Q: Which surface of the target does the binder cover? The target is a twin-arginine translocation signal domain-containing protein from Alphaproteobacteria, and the design is an 89-residue minibinder.

Target sequence: MTKTQLSRRGFIGATGGALVGAAVMPAALQAAEIPVLHADGIHDDTHALEALFAGRPVQVVRENVVARYENGTVRLINGHYLTSRPVRARSEANVYTGHCTFRVGDGPALPYPELQQLA

Starting binder sequence: GKLRLRFDLIDKGDGYALIVVVDESVPGGDSISLQYPIDKYPTDADTLRAAIRDVKEMLRNATDPEERRFLRAAIRQLERELRRVEAAA

Modelled complex:
Amino acid sequence: MTKTQLSRRGFIGATGGALVGAAVMPAALQAAEIPVLHADGIHDDTHALEALFAGRPVQVVRENVVARYENGTVRLINGHYLTSRPVRARSEANVYTGHCTFRVGDGPALPYPELQQLA
Amino acid sequence: GKLRLRFDLIDKGDGYALIVVVDESVPGGDSISLQYPIDKYPTDADTLRAAIRDVKEMLRNATDPEERRFLRAAIRQLERELRRVEAAA
Repeated sequence: MTKTQLSRRGFIGATGGALVGAAVMPAALQAAEIPVLHADGIHDDTHALEALFAGRPVQVVRENVVARYENGTVRLINGHYLTSRPVRARSEANVYTGHCTFRVGDGPALPYPELQQLA
Repeated sequence: GKLRLRFDLIDKGDGYALIVVVDESVPGGDSISLQYPIDKYPTDADTLRAAIRDVKEMLRNATDPEERRFLRAAIRQLERELRRVEAAA
């Protein structure tokens, strides 16, 4: 029934994860479901950008920052990014940036992210 | 600002890819980068044709006027370079 599937899609009624005593989830996994993308040039955004480049959701907290993965393209607009290393990305990701800066460690600010190949 | 077109070769571990970058030469300017494995795109012309196709798709999906303006300019830059490469072949 299509209505039942829509309700199940919109409702996470599974408290069964807690009832499955053999399947213990560490607290760190629960806390890291959606990484925060700060885009302020101060917080380390490495993990969040890598999630974004993998097509996973990120929580954008700064007003006017756009960070999306859509149709094989990562779109980054109005953000300032600090990372501890080049961002690990899948090789086929296309990247558009507008009004952004990217800095790896103490390196220079660039208008595009430095990317590192995933093995 | 003026657009710059660059090609960079990267070692992906299991082969090489060519990175096509088009960017504005100003702070905070727009940029795009696209990657093309050289075993699938063995010539500059093949790479440029693929890049033009992909940027046109990005343009079809873009709604921001600044992004659209930049993507149109990037397509013109890529098409100019393709004509240069084909004329030299």

A: It covers the target strand running from Asn94 to Gly98, along with nearby loops. The binder's third strand pairs with it, Ser31 and Ser33 making backbone hydrogen bonds to target Thr97 and Val95. Binder Asp30, Ile32, Glu67 and Phe70 gather around target Tyr96, and Glu67 also forms a salt bridge with target Arg75. Every structure and outcome described here is computed, not measured.

Q: What does valine in place of Ile32 do in the binder's third strand?

A: The predicted effect is strongly negative. Ile32 rests against target Tyr96, whereas the mutant has no reliable binding pose. Valine is one carbon smaller and may leave the packing there incomplete. The starting design remains the incumbent, the best so far.

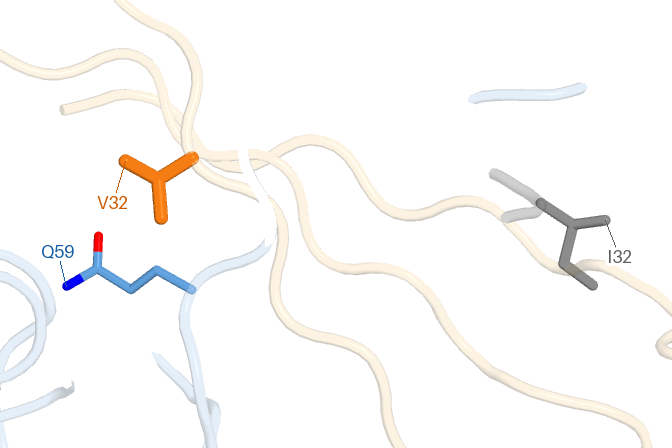
Valine in place of Ile32, shown with target Gln59; the old side chain is gray, the new one orange and target residues blue. Here and below, any dashes link polar atoms that lie close in one sampled model; only those that persist from model to model count as bonds in the text.

Q: And lysine in place of Leu34, on the same strand?

A: Predicted binding is much stronger, and this mutant becomes the incumbent. Leucine touches only target Asn94. Lysine lies along target Glu92, Ala93 and Asn94, hydrogen bonding to Asn94 and the Glu92 backbone. A long chain tipped with a hydrogen bond donor seems to suit this polar patch.

The pose also shifts. Binder Ile19, Val21 and Gln35 now meet target Tyr112, Pro111 and Leu115, respectively, while binder Arg6 loses its hydrogen bond to Tyr112 and Ile32 leaves target Tyr96.

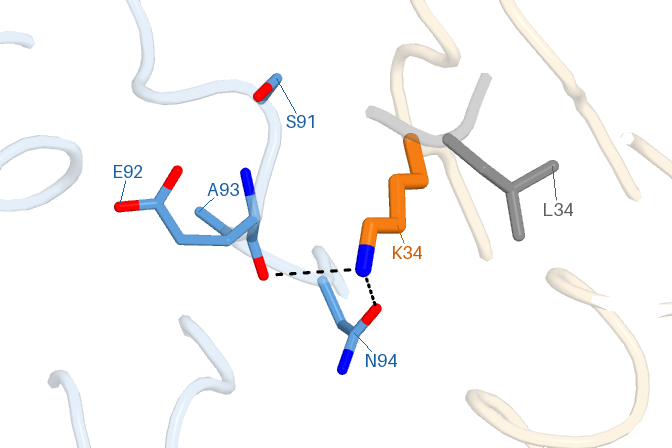
Lysine in place of Leu34, with target Ser91, Glu92, Ala93 and Asn94.

Q: With Lys34 kept, how does alanine in place of Ile19 fare in the second strand?

A: It comes out behind in the prediction. Ile19 leans on target Tyr112, but alanine, probably too short, finds no lasting partner. The binder shifts, recovering some starting contacts but losing others, including the hydrogen bond from Lys34 to target Asn94.

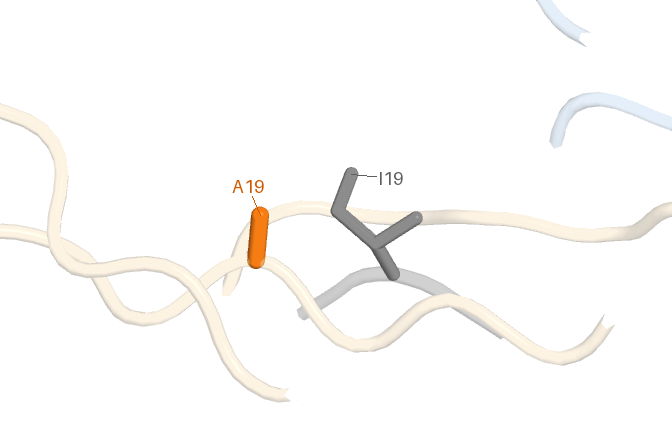
Close-up of alanine in place of Ile19.

Q: What about arginine in place of Glu66, in the second helix?

A: This is predicted to be highly deleterious. Glu66 has no stable target contact in the incumbent, yet the mutant cannot be placed with confidence. Reversing the charge may be unfavorable because its neighbor Glu67 pairs with the target's positive Arg75.

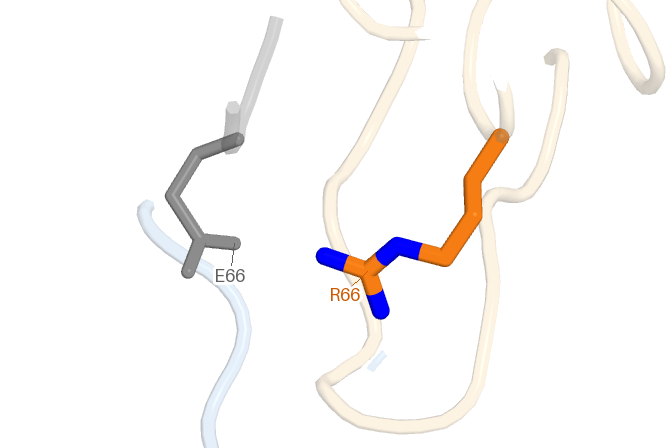
Close-up of arginine in place of Glu66.

Q: In the first helix, what comes of arginine in place of Asp54?

A: The mutant scores far below the incumbent. Asp54 only grazes target Asn94, but with arginine no convincing complex emerges. A long, positive side chain might crowd this spot or repel binder Lys34, which also meets Asn94.

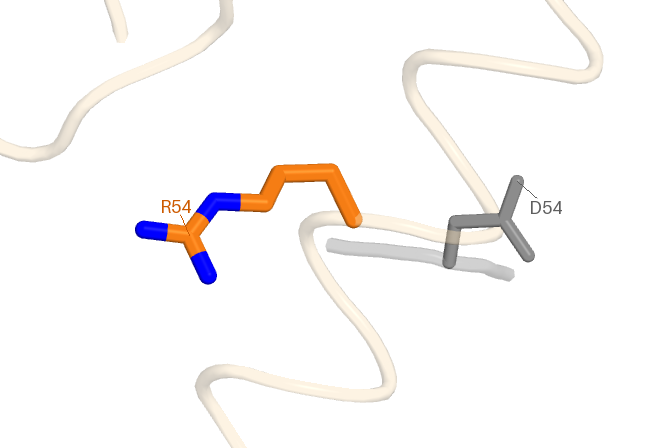
The binder with arginine in place of Asp54.

Q: How about tyrosine in place of Phe70, in the second helix?

A: Predicted binding is far weaker. Phe70 sits against target Tyr96, and the mutant has no dependable pose. Tyrosine adds only a hydroxyl, which suggests that this site lacks either the room or a hydrogen bond partner for it.

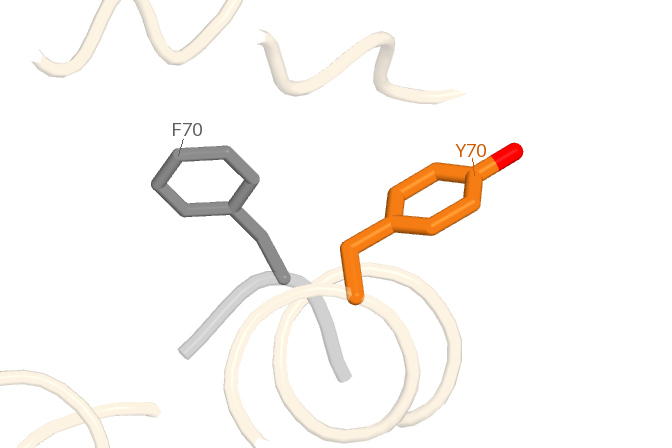
Close-up of tyrosine in place of Phe70.

Q: What does alanine in place of Asp54 do?

A: Its predicted effect is strongly negative. Alanine brushes target Asn94 much as aspartate does, but the pose moves. Binder Ile32 regains target Tyr96, while binder Ile19, Val21 and Ser31 lose contacts with target Tyr112 and Pro111. Since both small and large replacements do badly, aspartate's negative charge may be what matters.

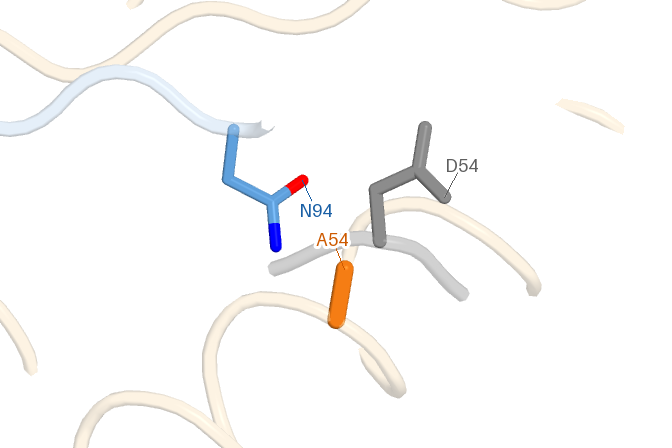
Alanine in place of Asp54, with target Asn94.

Q: And glutamate in place of Ile32, in the third strand?

A: It falls far behind in the prediction. In the incumbent, Ile32 just skims target Val95; with glutamate, the binder's placement becomes uncertain. A likely cost is partly burying a charge where the two strands pair.

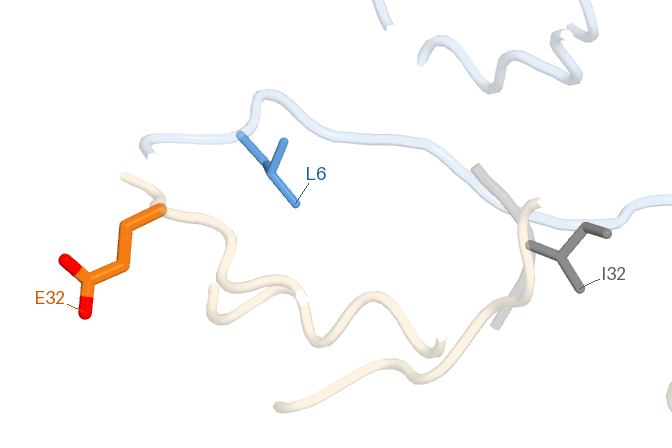
Glutamate in place of Ile32, with target Leu6.

Q: What happens with tyrosine in place of Asn61, in the first helix?

A: That mutant scores far below the incumbent. Asn61 lies against Asn71 in a target loop, and tyrosine yields no trustworthy pose. Its ring may be too bulky for a contact between two small polar side chains.

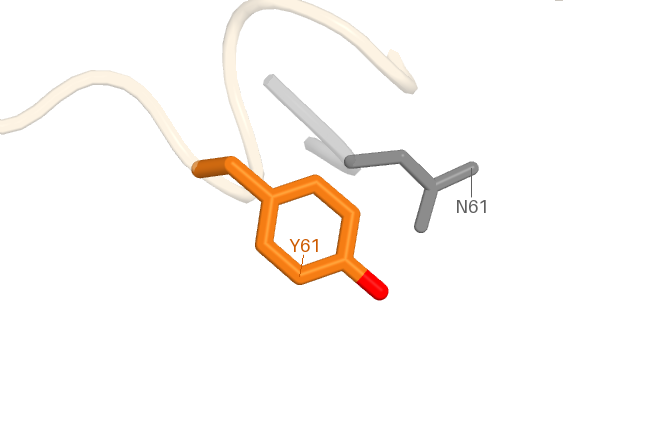
The binder with tyrosine in place of Asn61.

Q: What about serine in place of Leu3, in the loop at the binder's beginning?

A: The mutation is predicted to be severely deleterious. Leu3 has no persistent contact with the target, so the contacts do not explain why the mutant lacks a credible pose. Leucine may help hold the binder's own fold together.

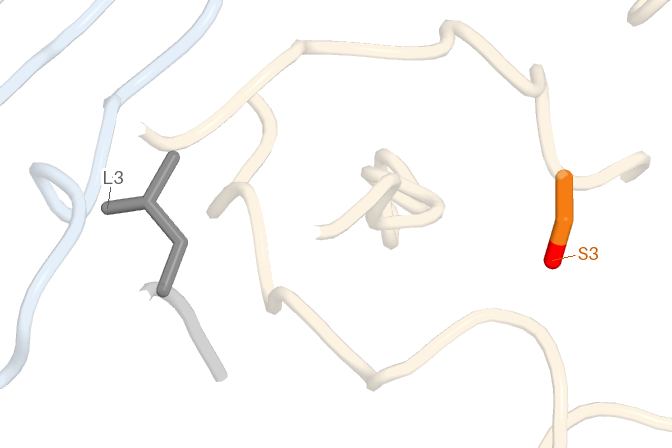
Close-up of serine in place of Leu3.

Q: How does glutamine in place of Met58 fare in the first helix?

A: Predicted binding is much weaker. Met58 spans target Asn94 and Tyr96, while the mutant has no well-defined placement. Glutamine is similar in length but polar, so methionine's hydrophobic surface is probably what this site needs.

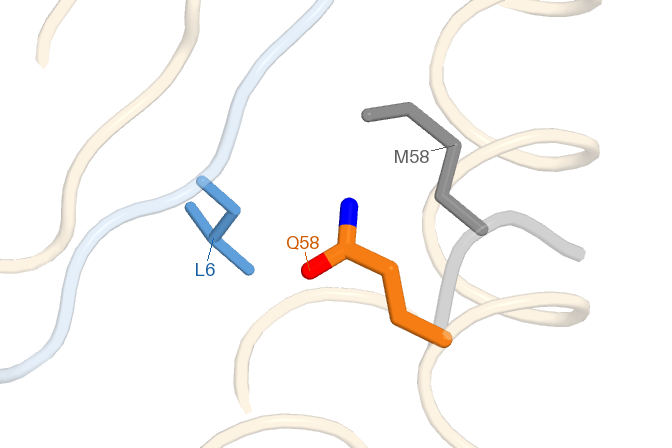
Glutamine in place of Met58, with target Leu6.

Q: And isoleucine in place of Glu66, in the second helix?

A: The predicted effect is strongly negative. No reliable pose remains, although Glu66 has no steady target contact to lose. Like arginine, isoleucine removes a negative charge, which may matter to the helix or to longer-range attraction.

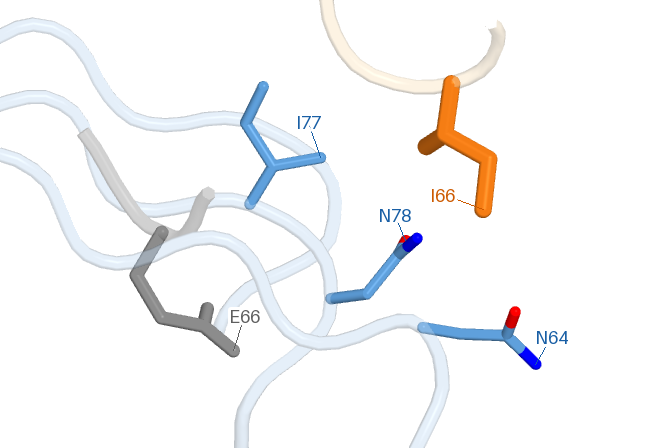
Isoleucine in place of Glu66, with target Asn64, Ile77 and Asn78.

Q: Farther along that helix, what does alanine in place of Val85 do?

A: It comes out ahead in the prediction and joins Lys34 in a new incumbent. Neither side chain keeps contact with the target, so the effect is presumably indirect. The pose shifts: binder Lys12 gains a hydrogen bond to the backbone of target Leu115, and binder Tyr16 settles against target Ser91 and Gln117. Binder Ile19 and Val21 let go of target Tyr112 and Pro111.

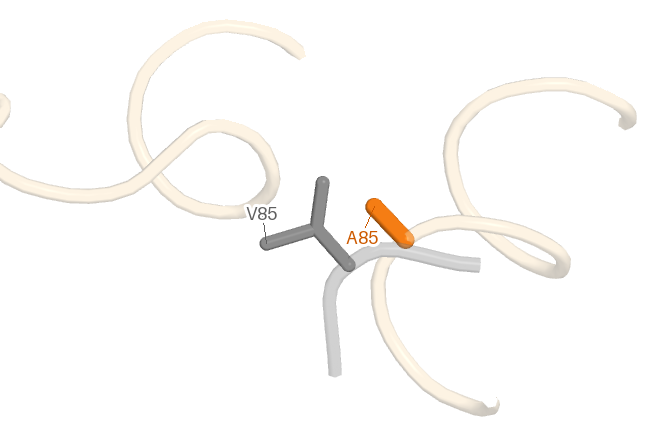
Close-up of alanine in place of Val85.

Q: On that background, what about phenylalanine in place of Ile32?

A: This is predicted to be beneficial, and the mutant takes over as incumbent. Isoleucine touches target Tyr96 on this background, whereas phenylalanine rests on target Asn94, against which binder Asp54 now also packs. Taken with valine and glutamate on earlier backgrounds, this suggests that the position prefers a large hydrophobic side chain.

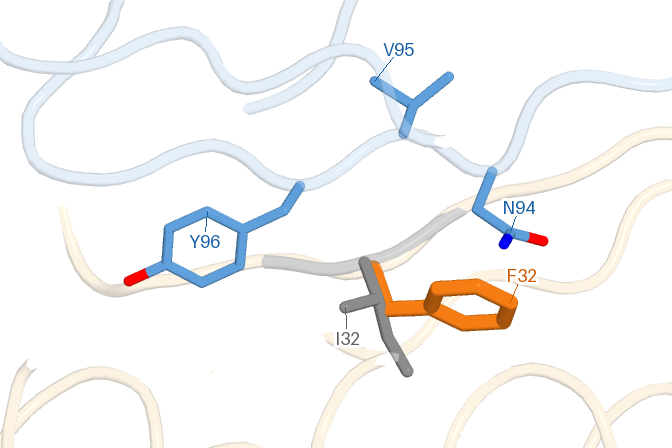
Phenylalanine in place of Ile32, with target Asn94, Val95 and Tyr96.

Q: With Phe32 carried forward, how does arginine in place of Asn61 do?

A: It scores below the incumbent. Arginine still touches target Asn71, but contacts elsewhere rearrange. Binder Lys12, Tyr16 and Val20 lose their respective links to target Leu115, Gln117 and Tyr112, while binder Arg6 and Val21 pick up Tyr112 and binder Ile19 meets Leu115. As with tyrosine, a larger residue seems to fit less well than asparagine.

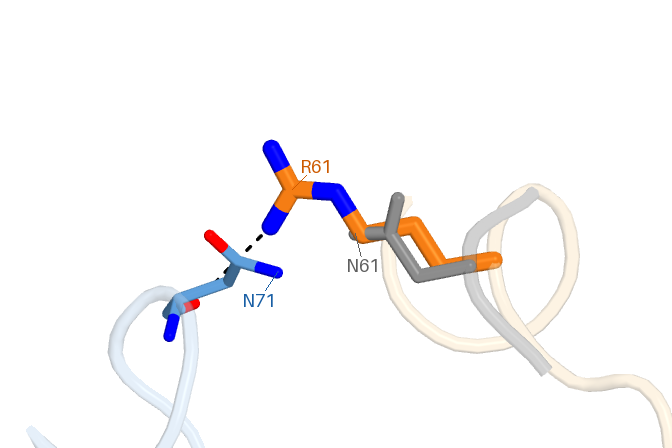
Arginine in place of Asn61, with target Asn71.

Q: What comes of leucine in place of Tyr16, in the second strand?

A: Predicted binding is weaker. Tyrosine covers target Ser91 and Gln117, and leucine holds neither, perhaps for lack of reach. Binder Lys12, Val20 and Val22 also lose contacts with target Leu115, Tyr112 and Pro111. New packing of binder Glu66 and Glu67 against target His99 and Arg75 apparently does not compensate.

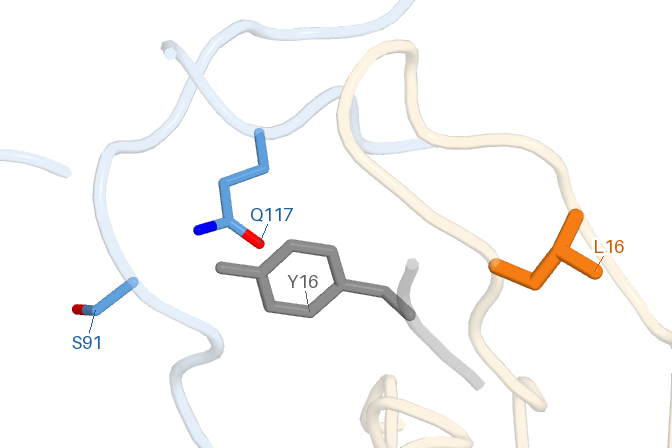
Leucine in place of Tyr16, with target Ser91 and Gln117.

Q: And glutamine in place of Asp30, in the loop before the third strand?

A: The mutation is predicted to be neutral, so the incumbent stays. Both side chains lie against target Tyr96 and hydrogen bond to it. That interaction appears to need a polar group but not a charge.

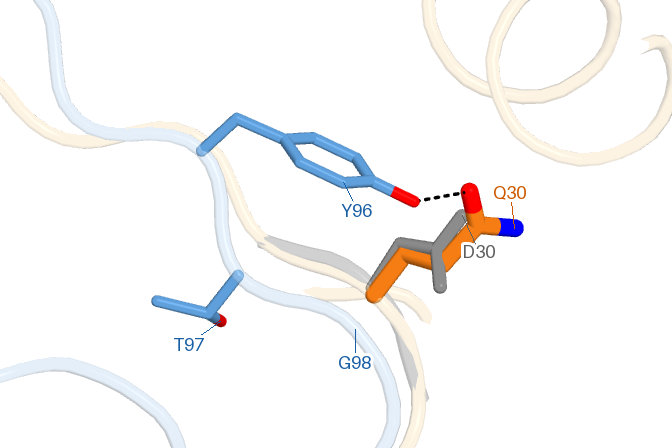
Glutamine in place of Asp30, with target Tyr96, Thr97 and Gly98.

Q: What does aspartate in place of Glu66 do?

A: It scores about level with the incumbent and is not carried forward. Here Glu66 only grazes target His99, and aspartate makes no lasting contact. Alongside arginine and isoleucine, this suggests that negative charge counts for more than reach at this position.

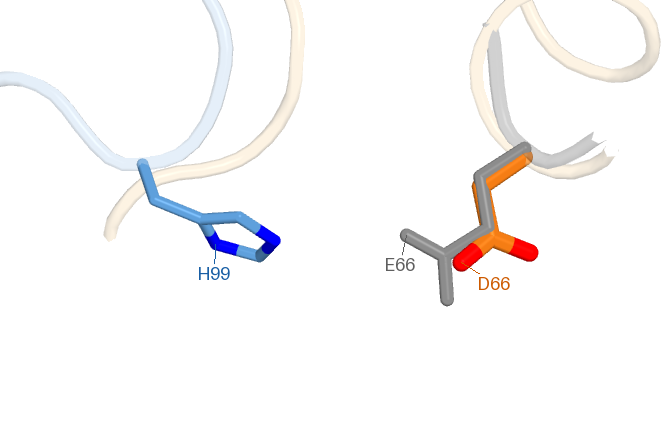
Aspartate in place of Glu66, with target His99.

Q: Which design is the best overall?

A: It is the one with phenylalanine in place of Ile32, lysine in place of Leu34 and alanine in place of Val85. Its predicted binding is much stronger than the starting design's, and its interface is modelled with confidence.

Its sequence is: GKLRLRFDLIDKGDGYALIVVVDESVPGGDSFSKQYPIDKYPTDADTLRAAIRDVKEMLRNATDPEERRFLRAAIRQLERELRRAEAAA

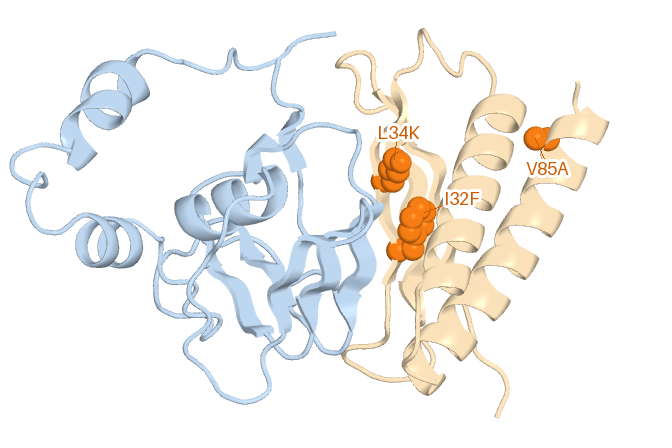
The whole final complex, with the target pale blue, the binder pale orange and the side chains that differ from the start as orange spheres.

Q: So what does this target want from a binder?

A: The predictions favor a strand that pairs with the target's own, through backbone hydrogen bonds from binder Ser31 and Ser33 to target Thr97 and Val95, extended by one from binder Gly28 to target His99. Around target Asn94, they favor a large hydrophobic residue at binder position 32, lysine's long hydrogen-bonding side chain at 34 and aspartate at 54. Around target Tyr96, they favor the binder's hydrophobic Met58 and Phe70, with either aspartate or glutamine supplying a hydrogen bond from position 30. Binder Glu67 adds the salt bridge to target Arg75, though no mutant tests it.

Beyond this center, the predictions prefer a binder with an aromatic tyrosine at 16, a compact polar residue at 61 and an acid at 66. Leu3 and Ala85 seem to help without steady target contact. The changes they argue against are shrinking or charging position 32, adding polarity at 58 or 70, enlarging 61, removing the acids at 54 or 66, and trimming second-strand side chains that rest on the target.